# Mutating a minibinder against a Lapillicoccus cysteine dioxygenase

Target, cysteine dioxygenase type I from Lapillicoccus (possibly a single domain): MTTTLHRALVHSSAAELERVARRFAANPNLHLLLPDPEPGADPGERTWARLADEDGVEVWLISWPERAATGWHDHGGSVGAFAVARGAVVEEIFDGRDVRRRRLGEGDSRAFGEHHVHNVVGVAEGRSLTVHAYAPRLETMTSYVLGDTGLVPTGTTSEREDW

Starting minibinder, 78 residues: LDETFTITVAGDGVTLTFRNRFESLSDDEDDEDAPVRLTNRPIRRVTSGGSVSEDELEFTNVITLKQARSIIRKYKAQ

Modelled complex:
């Protein structure tokens, strides 16, 4: 009984995370939750705030200057989703042969599984806002470069303040 | 004691609750120590029958006093 219920919940958690991300992204006050710039901060860098970390779900708010990018990365085995609250991003994925690109604007969202690797780039003028939800919370992230044979890992971080 | 706050996001609202032992026991909203509330009005209140479930997703986090003051300042400036 308990094992069956647990598997059912894990099976549907990407869709649930997408609903969570979209609910947060609809909140008109989210921009107020970003930290103030630190002295000497680069305005061309992303900024972020954690919105939630409870019940096995972690939620982040990210602000994107135009052309700011994550680089290719995974999510350390967490299932995830994100939603665009303001502006626009482009999500890039590698399907084994080609880079696939998807523009996401206000109200758009993506859900993804535990092995998802992508690159995300802010593309709107000014700052875009996105909400990201993960289950379980992020513990590690591996970075990649796209080489001749596909995505090649370049390092793994476990310090959450670097993300 | 470090001063911290609970930030709660639910529906279309954001609520800051001061982490204060007496304030948690006090429900006086006019008190100087009362929680600061950052909310949009719900478009829809509970109707007869109670069919609206806009409050199903409710998440919290803990923030510092400095972060809470920054949020309040920005809210009042808009």
């Amino acid at each position: 009984m308990t094992t069956t219920l647990h598997r059912a919940l894990v099976h549907s958690s990407a869709a649930e995370l997408e609903r969570v991300a979209r609910r947060f992204a609809a909140n008109p006050n989210l921009h107020l939750l970003l930290p103030d710039p630190e002295p000497g901060a680069d305005p061309g860098e992303r900024t972020w705030a954690r919105l939630a970390d409870e019940d096995g779900v972690e939620v982040w708010l990210i602000s994107w200057p135009e052309r700011a990018a994550t680089g290719w990365h995974d999510h350390g085995g967490s299932v995830g989703a994100f939603a665009v609250a303001r502006g626009a991003v482009v999500e890039e994925i590698f399907d084994g042969r080609d880079v696939r690109r998807r523009r996401l604007g206000e109200g758009d969202s993506r859900a993804f599984g535990e092995h998802h690797v992508h690159n995300v780039v802010g593309v709107a003028e000014g700052r875009s806002l996105t909400v990201h939800a993960y289950a379980p919370r992020l513990e590690t992230m591996t970075s990649y470069v796209l080489g001749d044979t596909g995505l090649v890992p370049t390092g793994t971080t476990s310090e959450r303040e670097d993300w | 004691l470090d001063e911290t706050f609970t930030i709660t996001v639910a529906g279309d609202g954001v609520t800051l609750t001061f982490r204060n032992r007496f304030e948690s026991l006090s429900d006086d909203e006019d008190d100087e120590d009362a929680p600061v509330r950052l909310t949009n009005r719900p478009i829809r209140r509970v109707t007869s029958g109670g069919s609206v479930s806009e409050d199903e997703l409710e998440f919290t986090n803990v923030i510092t006093l400095k972060q809470a003051r920054s949020i309040i300042r920005k809210y009042k400036a808009q």

The site spans the target's N-terminal stretch (Met1 to Ala8), a helix bearing Arg19, Val20, Arg23 and Phe24, the loops and short helix from Asn27 to Asp36, and strand residues Arg50 to Glu54 and Val57. Nobody measured binding here, so all structures and outcomes are computational predictions.

Each variant was built on and compared with the reference, meaning the best design so far. The first reference was the starting binder, which the model could not place reliably on the target.

## Glu54→Gln/Phe59→Gln

By the model's reckoning, the Glu54→Gln/Phe59→Gln variant was a weaker binder than the reference. These mutations removed a charge and an aromatic ring from binder strand 4. Neither design docked convincingly, so no contact explained the drop, and the variant was discarded.

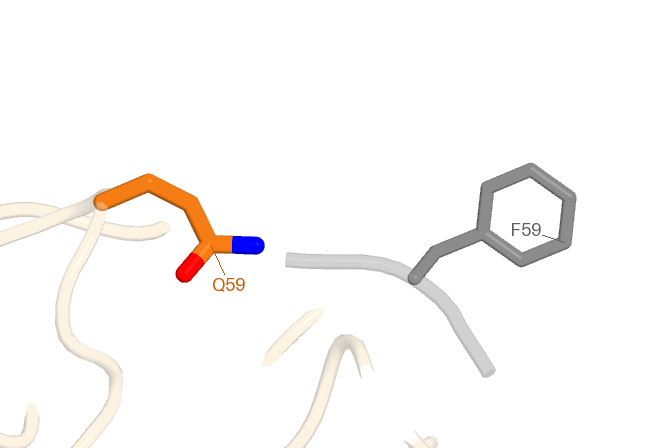
Phe59→Gln with the old binder overlaid on the new pose, the old side chain gray and the new orange; target residues, blue in these close-ups, are too distant to appear. Each close-up shows one of several predicted models, with close polar atoms joined by dashes; the text counts only contacts that most of the models share.

## Ser53→Gly/Gln78→Asn

After Ser53→Gly/Gln78→Asn, the binder was predicted to bind more loosely. Gly53 may have made binder strand 4 floppier, while Asn78 shortened the C-terminal side chain. Without a reliable pose the cause stayed unknown, and neither mutation was kept.

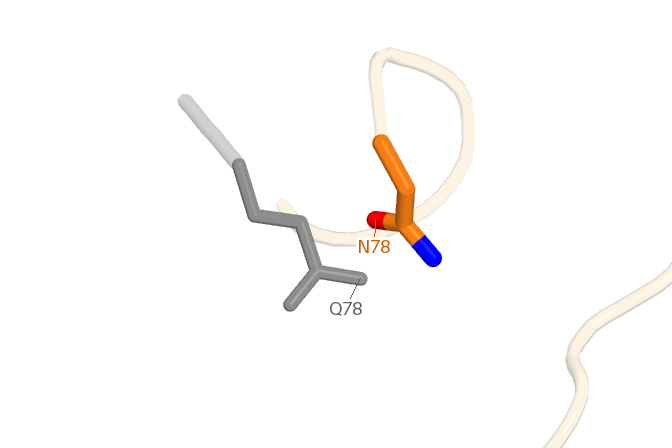
Gln78→Asn, with the old binder overlaid on the new pose and no target residue in range.

## Val14→Asp/Lys74→Arg

Next came Val14→Asp/Lys74→Arg, which tended to worsen predicted binding. Aspartate is a poorer strand former than valine, a possible liability in binder strand 2, whereas Arg74 preserved a positive charge on the binder's helix. Docking remained too uncertain to assign blame, and the reference stayed.

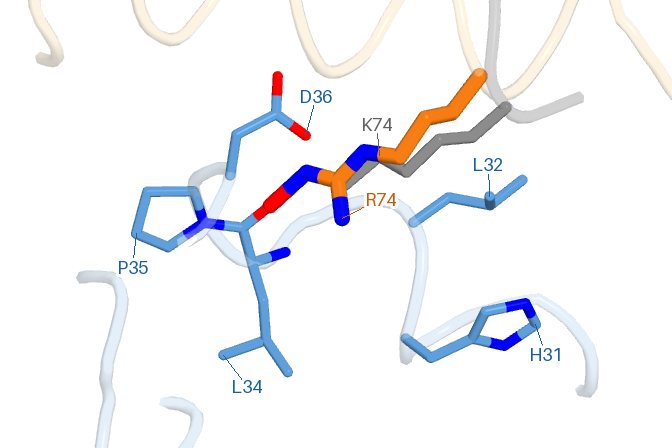
Lys74→Arg near target His31, Leu32, Leu34, Pro35 and Asp36.

## Leu38→Tyr/Glu58→Lys

Predicted binding after Leu38→Tyr/Glu58→Lys was about the same. A larger side chain on binder strand 3 and a charge reversal on strand 4 left the pose unresolved, so the tie said little about either position. The variant was not adopted.

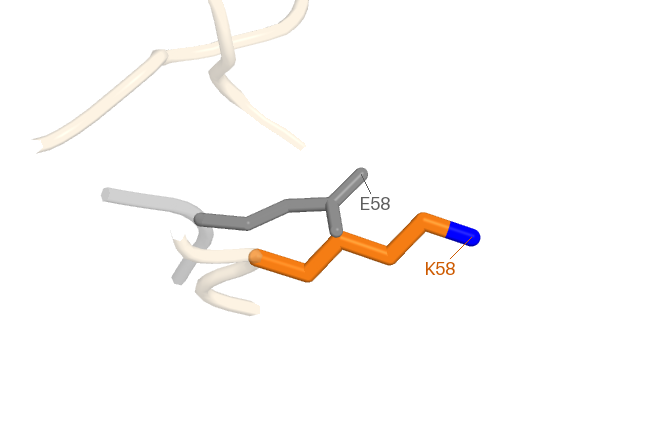
Glu58→Lys, with no target residue close enough to draw.

## Leu57→Gln/Ile71→Met

Computationally, the binder carrying Leu57→Gln/Ile71→Met bound unfavorably compared with the reference. It replaced branched hydrophobic residues with a polar one on binder strand 4 and a flexible one on the helix. There were no trustworthy contacts to interpret, so I can offer no firm cause. The starting design remained the reference.

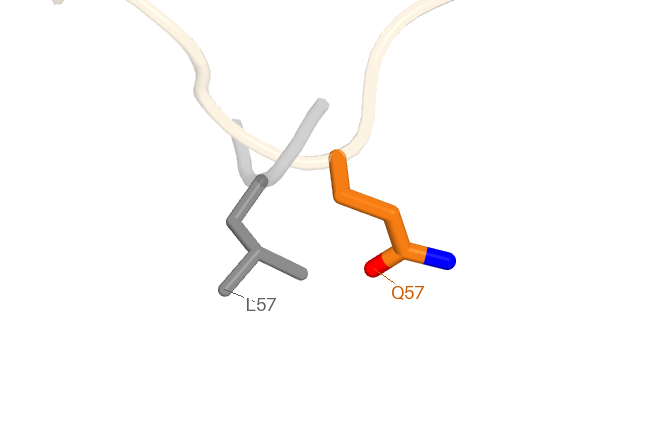
Leu57→Gln, with the old binder overlaid on the new pose and no target residue nearby.

## Asn40→His/Asp55→Glu

By the model's reckoning, the Asn40→His/Asp55→Glu variant was a stronger binder than the reference, and it had a definite pose. His40, on binder strand 3, rested against target Phe24 and hydrogen bonded to the backbone of target Leu51. An imidazole suits such a spot because it combines a flat packing face with polar nitrogens.

Glu55, on binder strand 4, made no consistent target contact. That made His40 the likelier contributor, although the two were never separated. This variant became the reference.

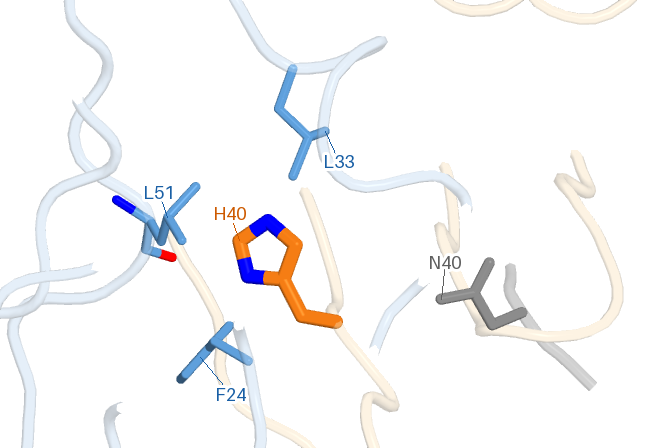
Asn40→His among target Phe24, Leu33 and Leu51, with the old binder overlaid on the new pose.

## Leu57→Asp/Thr60→His

After Leu57→Asp/Thr60→His, the binder was expected to bind far more loosely, and its pose was no longer dependable. On binder strand 4, Leu57 had only grazed target Arg23, while Thr60 had hydrogen bonded to target Glu54 through both backbone and side chain. A bulky histidine may have disrupted that arrangement, or aspartate may have unsettled the strand. Both mutations were dropped.

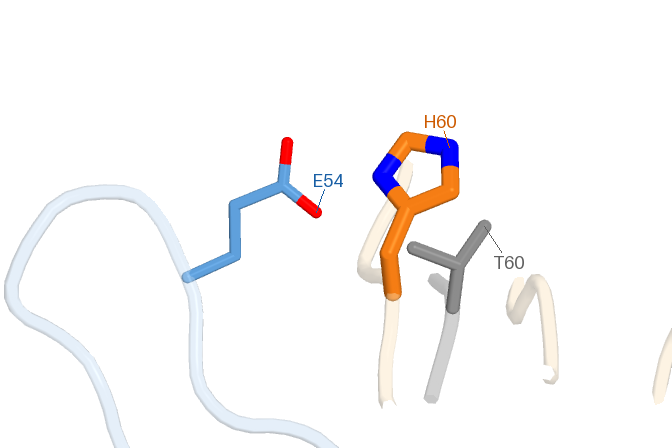
Thr60→His beside target Glu54.

## His40→Phe/Leu57→Val

Then came His40→Phe/Leu57→Val, which tended to weaken predicted binding and left the docking uncertain. Phenylalanine kept a ring at binder position 40 but could not reproduce histidine's hydrogen bond to the target Leu51 backbone. That was a plausible cause, though shortening binder Leu57, which had brushed target Arg23, could also have mattered. The reference was unchanged.

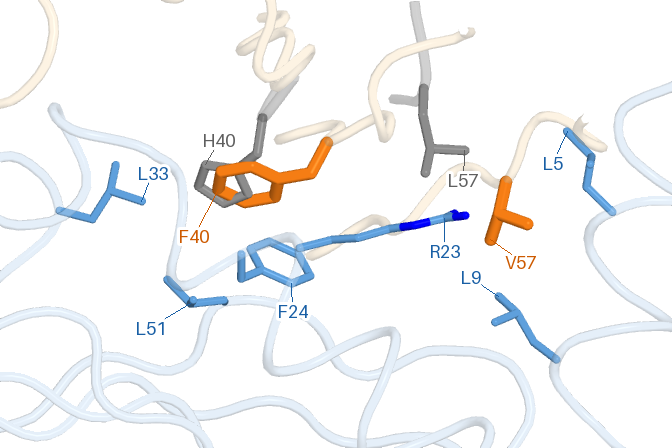
His40→Phe/Leu57→Val with target Leu5, Leu9, Arg23, Phe24, Leu33 and Leu51.

## Pro42→Met/Lys74→Arg

Predicted binding after Pro42→Met/Lys74→Arg was much stronger. On binder strand 3, Met42 packed against target Arg23 and Phe24 as proline had, and added a backbone hydrogen bond to Arg23. Replacing proline frees a backbone NH and relaxes the chain, which may have improved the fit.

On the binder's helix, Arg74 did what lysine had done: it lay against target Leu32, hydrogen bonded to the Leu32 and Leu34 backbones, and formed a salt bridge with Asp36. The pose also shifted, bringing binder Phe18 onto target Ala26 and Pro28, and binder Arg44 onto target Arg23.

Arg74 had appeared earlier in a losing pair and added no new partners here, which pointed toward Met42 without proving it. Both were carried into the new reference.

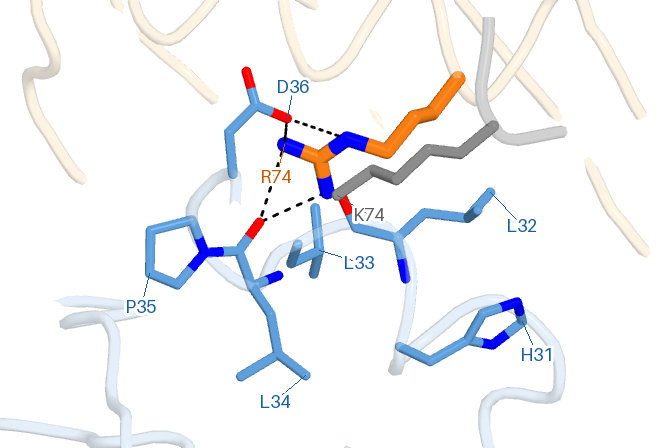
Lys74→Arg alongside target His31, Leu32, Leu33, Leu34, Pro35 and Asp36.

## Phe18→Val/Glu58→Asp

Computationally, the binder carrying Phe18→Val/Glu58→Asp bound comparably to the reference. On binder strand 2, the smaller Val18 kept contact with target Asn27 but lost Ala26 and Pro28. Binder Leu16 picked up Ala26, perhaps compensating. On strand 4, Asp58 preserved the salt bridge to target Arg7, while binder Val52 lost its backbone pairing with target Thr2 and Thr3. The reference stood.

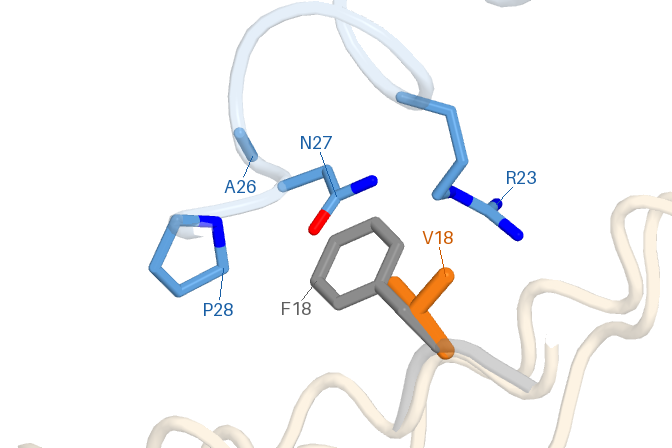
Phe18→Val near target Arg23, Ala26, Asn27 and Pro28.

## Leu38→Ile/Glu56→Ile

By the model's reckoning, the Leu38→Ile/Glu56→Ile variant was about as good a binder as the reference. Position 38, on binder strand 3, only skimmed target Leu33 with either residue. On strand 4, Ile56 gave up the salt bridge to target Arg7, packed on Leu5 and kept the backbone hydrogen bonds to His6 and Ala8. Isoleucine favors strands, so preserved pairing and new packing may have offset the lost charge. Neither mutation was retained.

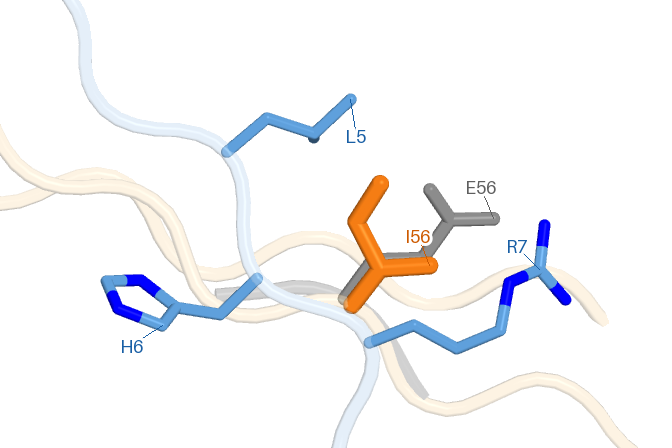
Glu56→Ile against target Leu5, His6 and Arg7.

## Ile7→Ala/Leu57→Pro

After Ile7→Ala/Leu57→Pro, the binder was predicted to bind less tightly. Ala7, on binder strand 1, still reached target Pro28 but no longer Asn29. Binder Leu57, by now nestled against target Ala8, Val20 and Arg23, gave way to a proline that made only glancing contact with Arg7.

Binder Met42 also lost its hydrogen bond to target Arg23, and binder Arg44 its packing there. Lost hydrophobic contact and a distorted strand 4 were both plausible causes, and the variant was rejected.

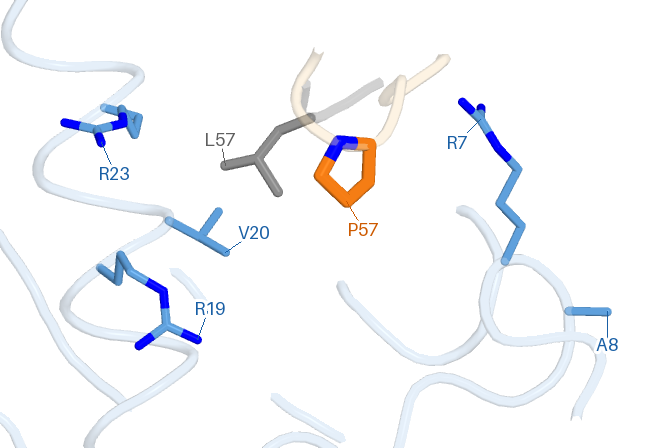
Leu57→Pro with target Arg7, Ala8, Arg19, Val20 and Arg23.

## Val52→Thr/Glu56→Asp

Next was Val52→Thr/Glu56→Asp, which tended to leave predicted binding alone. Binder strand 4 changed backbone partners: Thr52 paired with target Met1 instead of Thr2 and Thr3, and Asp56 with Leu5 instead of His6 and Ala8. Position 56 lost its salt bridge to target Arg7, and binder Leu57 left target Ala8 and Val20.

The contacts did not readily explain the tie, though the target's N-terminus may accept more than one pairing. The reference was kept.

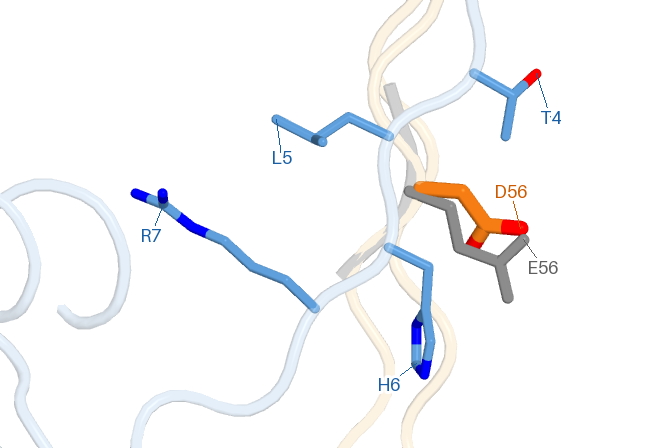
Glu56→Asp beside target Thr4, Leu5, His6 and Arg7.

## Glu54→Gln/Gln78→Asn

Predicted binding after Glu54→Gln/Gln78→Asn was essentially unchanged. On binder strand 4, Gln54 kept the backbone pairing with target Thr4 but lost that with His6. The binder's terminal Asn78 still hydrogen bonded to target Asn29 and added packing on Leu32. A backbone-mediated contact and an amide-for-amide swap would plausibly be forgiving. The variant was not carried forward.

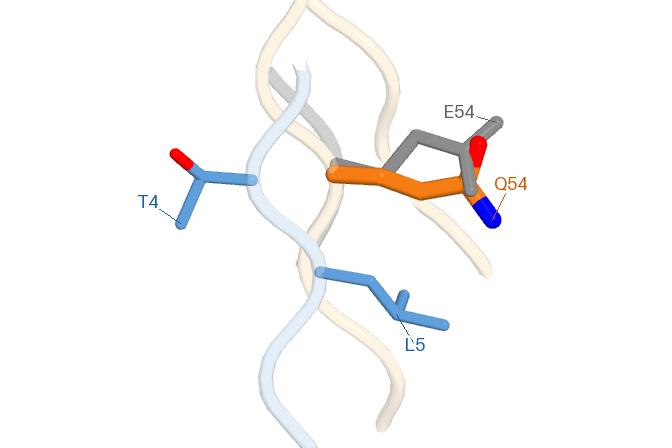
Glu54→Gln next to target Thr4 and Leu5.

## Ser53→Pro/Leu57→His

The binder carrying Ser53→Pro/Leu57→His was computed to bind unfavorably compared with the reference. On binder strand 4, Ser53 had lightly touched target Thr2 and Thr4, whereas Pro53 held no lasting contact. His57 merely brushed target Arg23, giving up leucine's packing on Ala8 and Val20.

Binder Val52 also lost target Met1 and Thr2, and binder Met42 its hydrogen bond to target Arg23. Proline may have disturbed the strand, or the more polar histidine may have fitted poorly. The reference stayed.

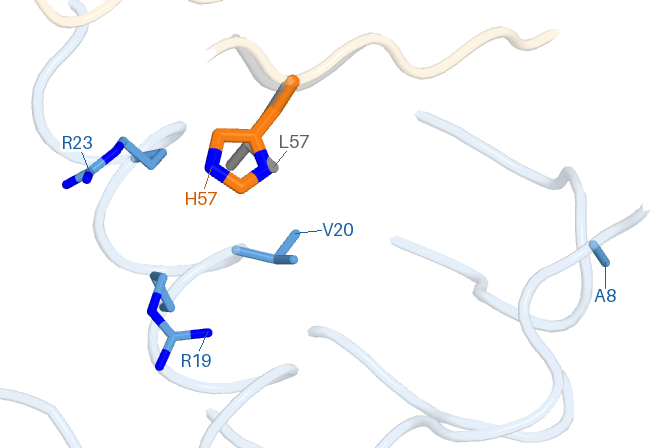
Leu57→His with target Ala8, Arg19, Val20 and Arg23.

## What the target wants from a binder

The best design carried Asn40→His/Pro42→Met/Asp55→Glu/Lys74→Arg and was predicted to bind far better than the start, with a confidently modelled interface.

Final sequence: LDETFTITVAGDGVTLTFRNRFESLSDDEDDEDAPVRLTHRMIRRVTSGGSVSEEELEFTNVITLKQARSIIRRYKAQ

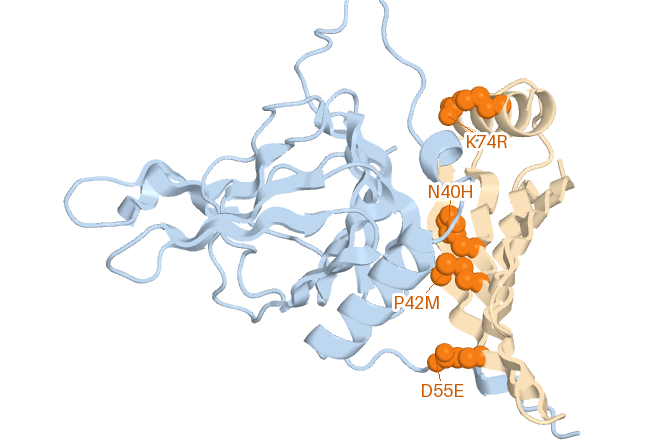
The final complex, target pale blue and binder pale orange, with side chains that differ from the start as orange spheres.

The predictions favored a binder strand whose backbone paired with the target's N-terminus through positions 52, 54 and 56, and with target Asp53 through Thr60. Acidic side chains suited the nearby arginines: binder Glu55 ended up bridging to target Arg19 and Arg23, and binder Glu56 and Glu58 to target Arg7, although the Glu56 charge was dispensable.

Around target Val20 and Phe24, the model favored hydrophobic binder residues (Met42, Leu57 and Phe59), plus His40, a ring that could also hydrogen bond. Binder Ile7, Val9 and Phe18 covered target Pro28, with room for a smaller residue at 18. On the binder's helix, Ile71 packed on target Leu33, and a long, positive side chain at 74 reached target Asp36 and the neighboring backbone.

The predictions argued against proline at binder positions 42, 53 and 57, and against giving up the hydrogen bonds of His40 or Thr60. Every variant that replaced Leu57 also fared worse. Since mutations always came in pairs, each of these preferences is an inference.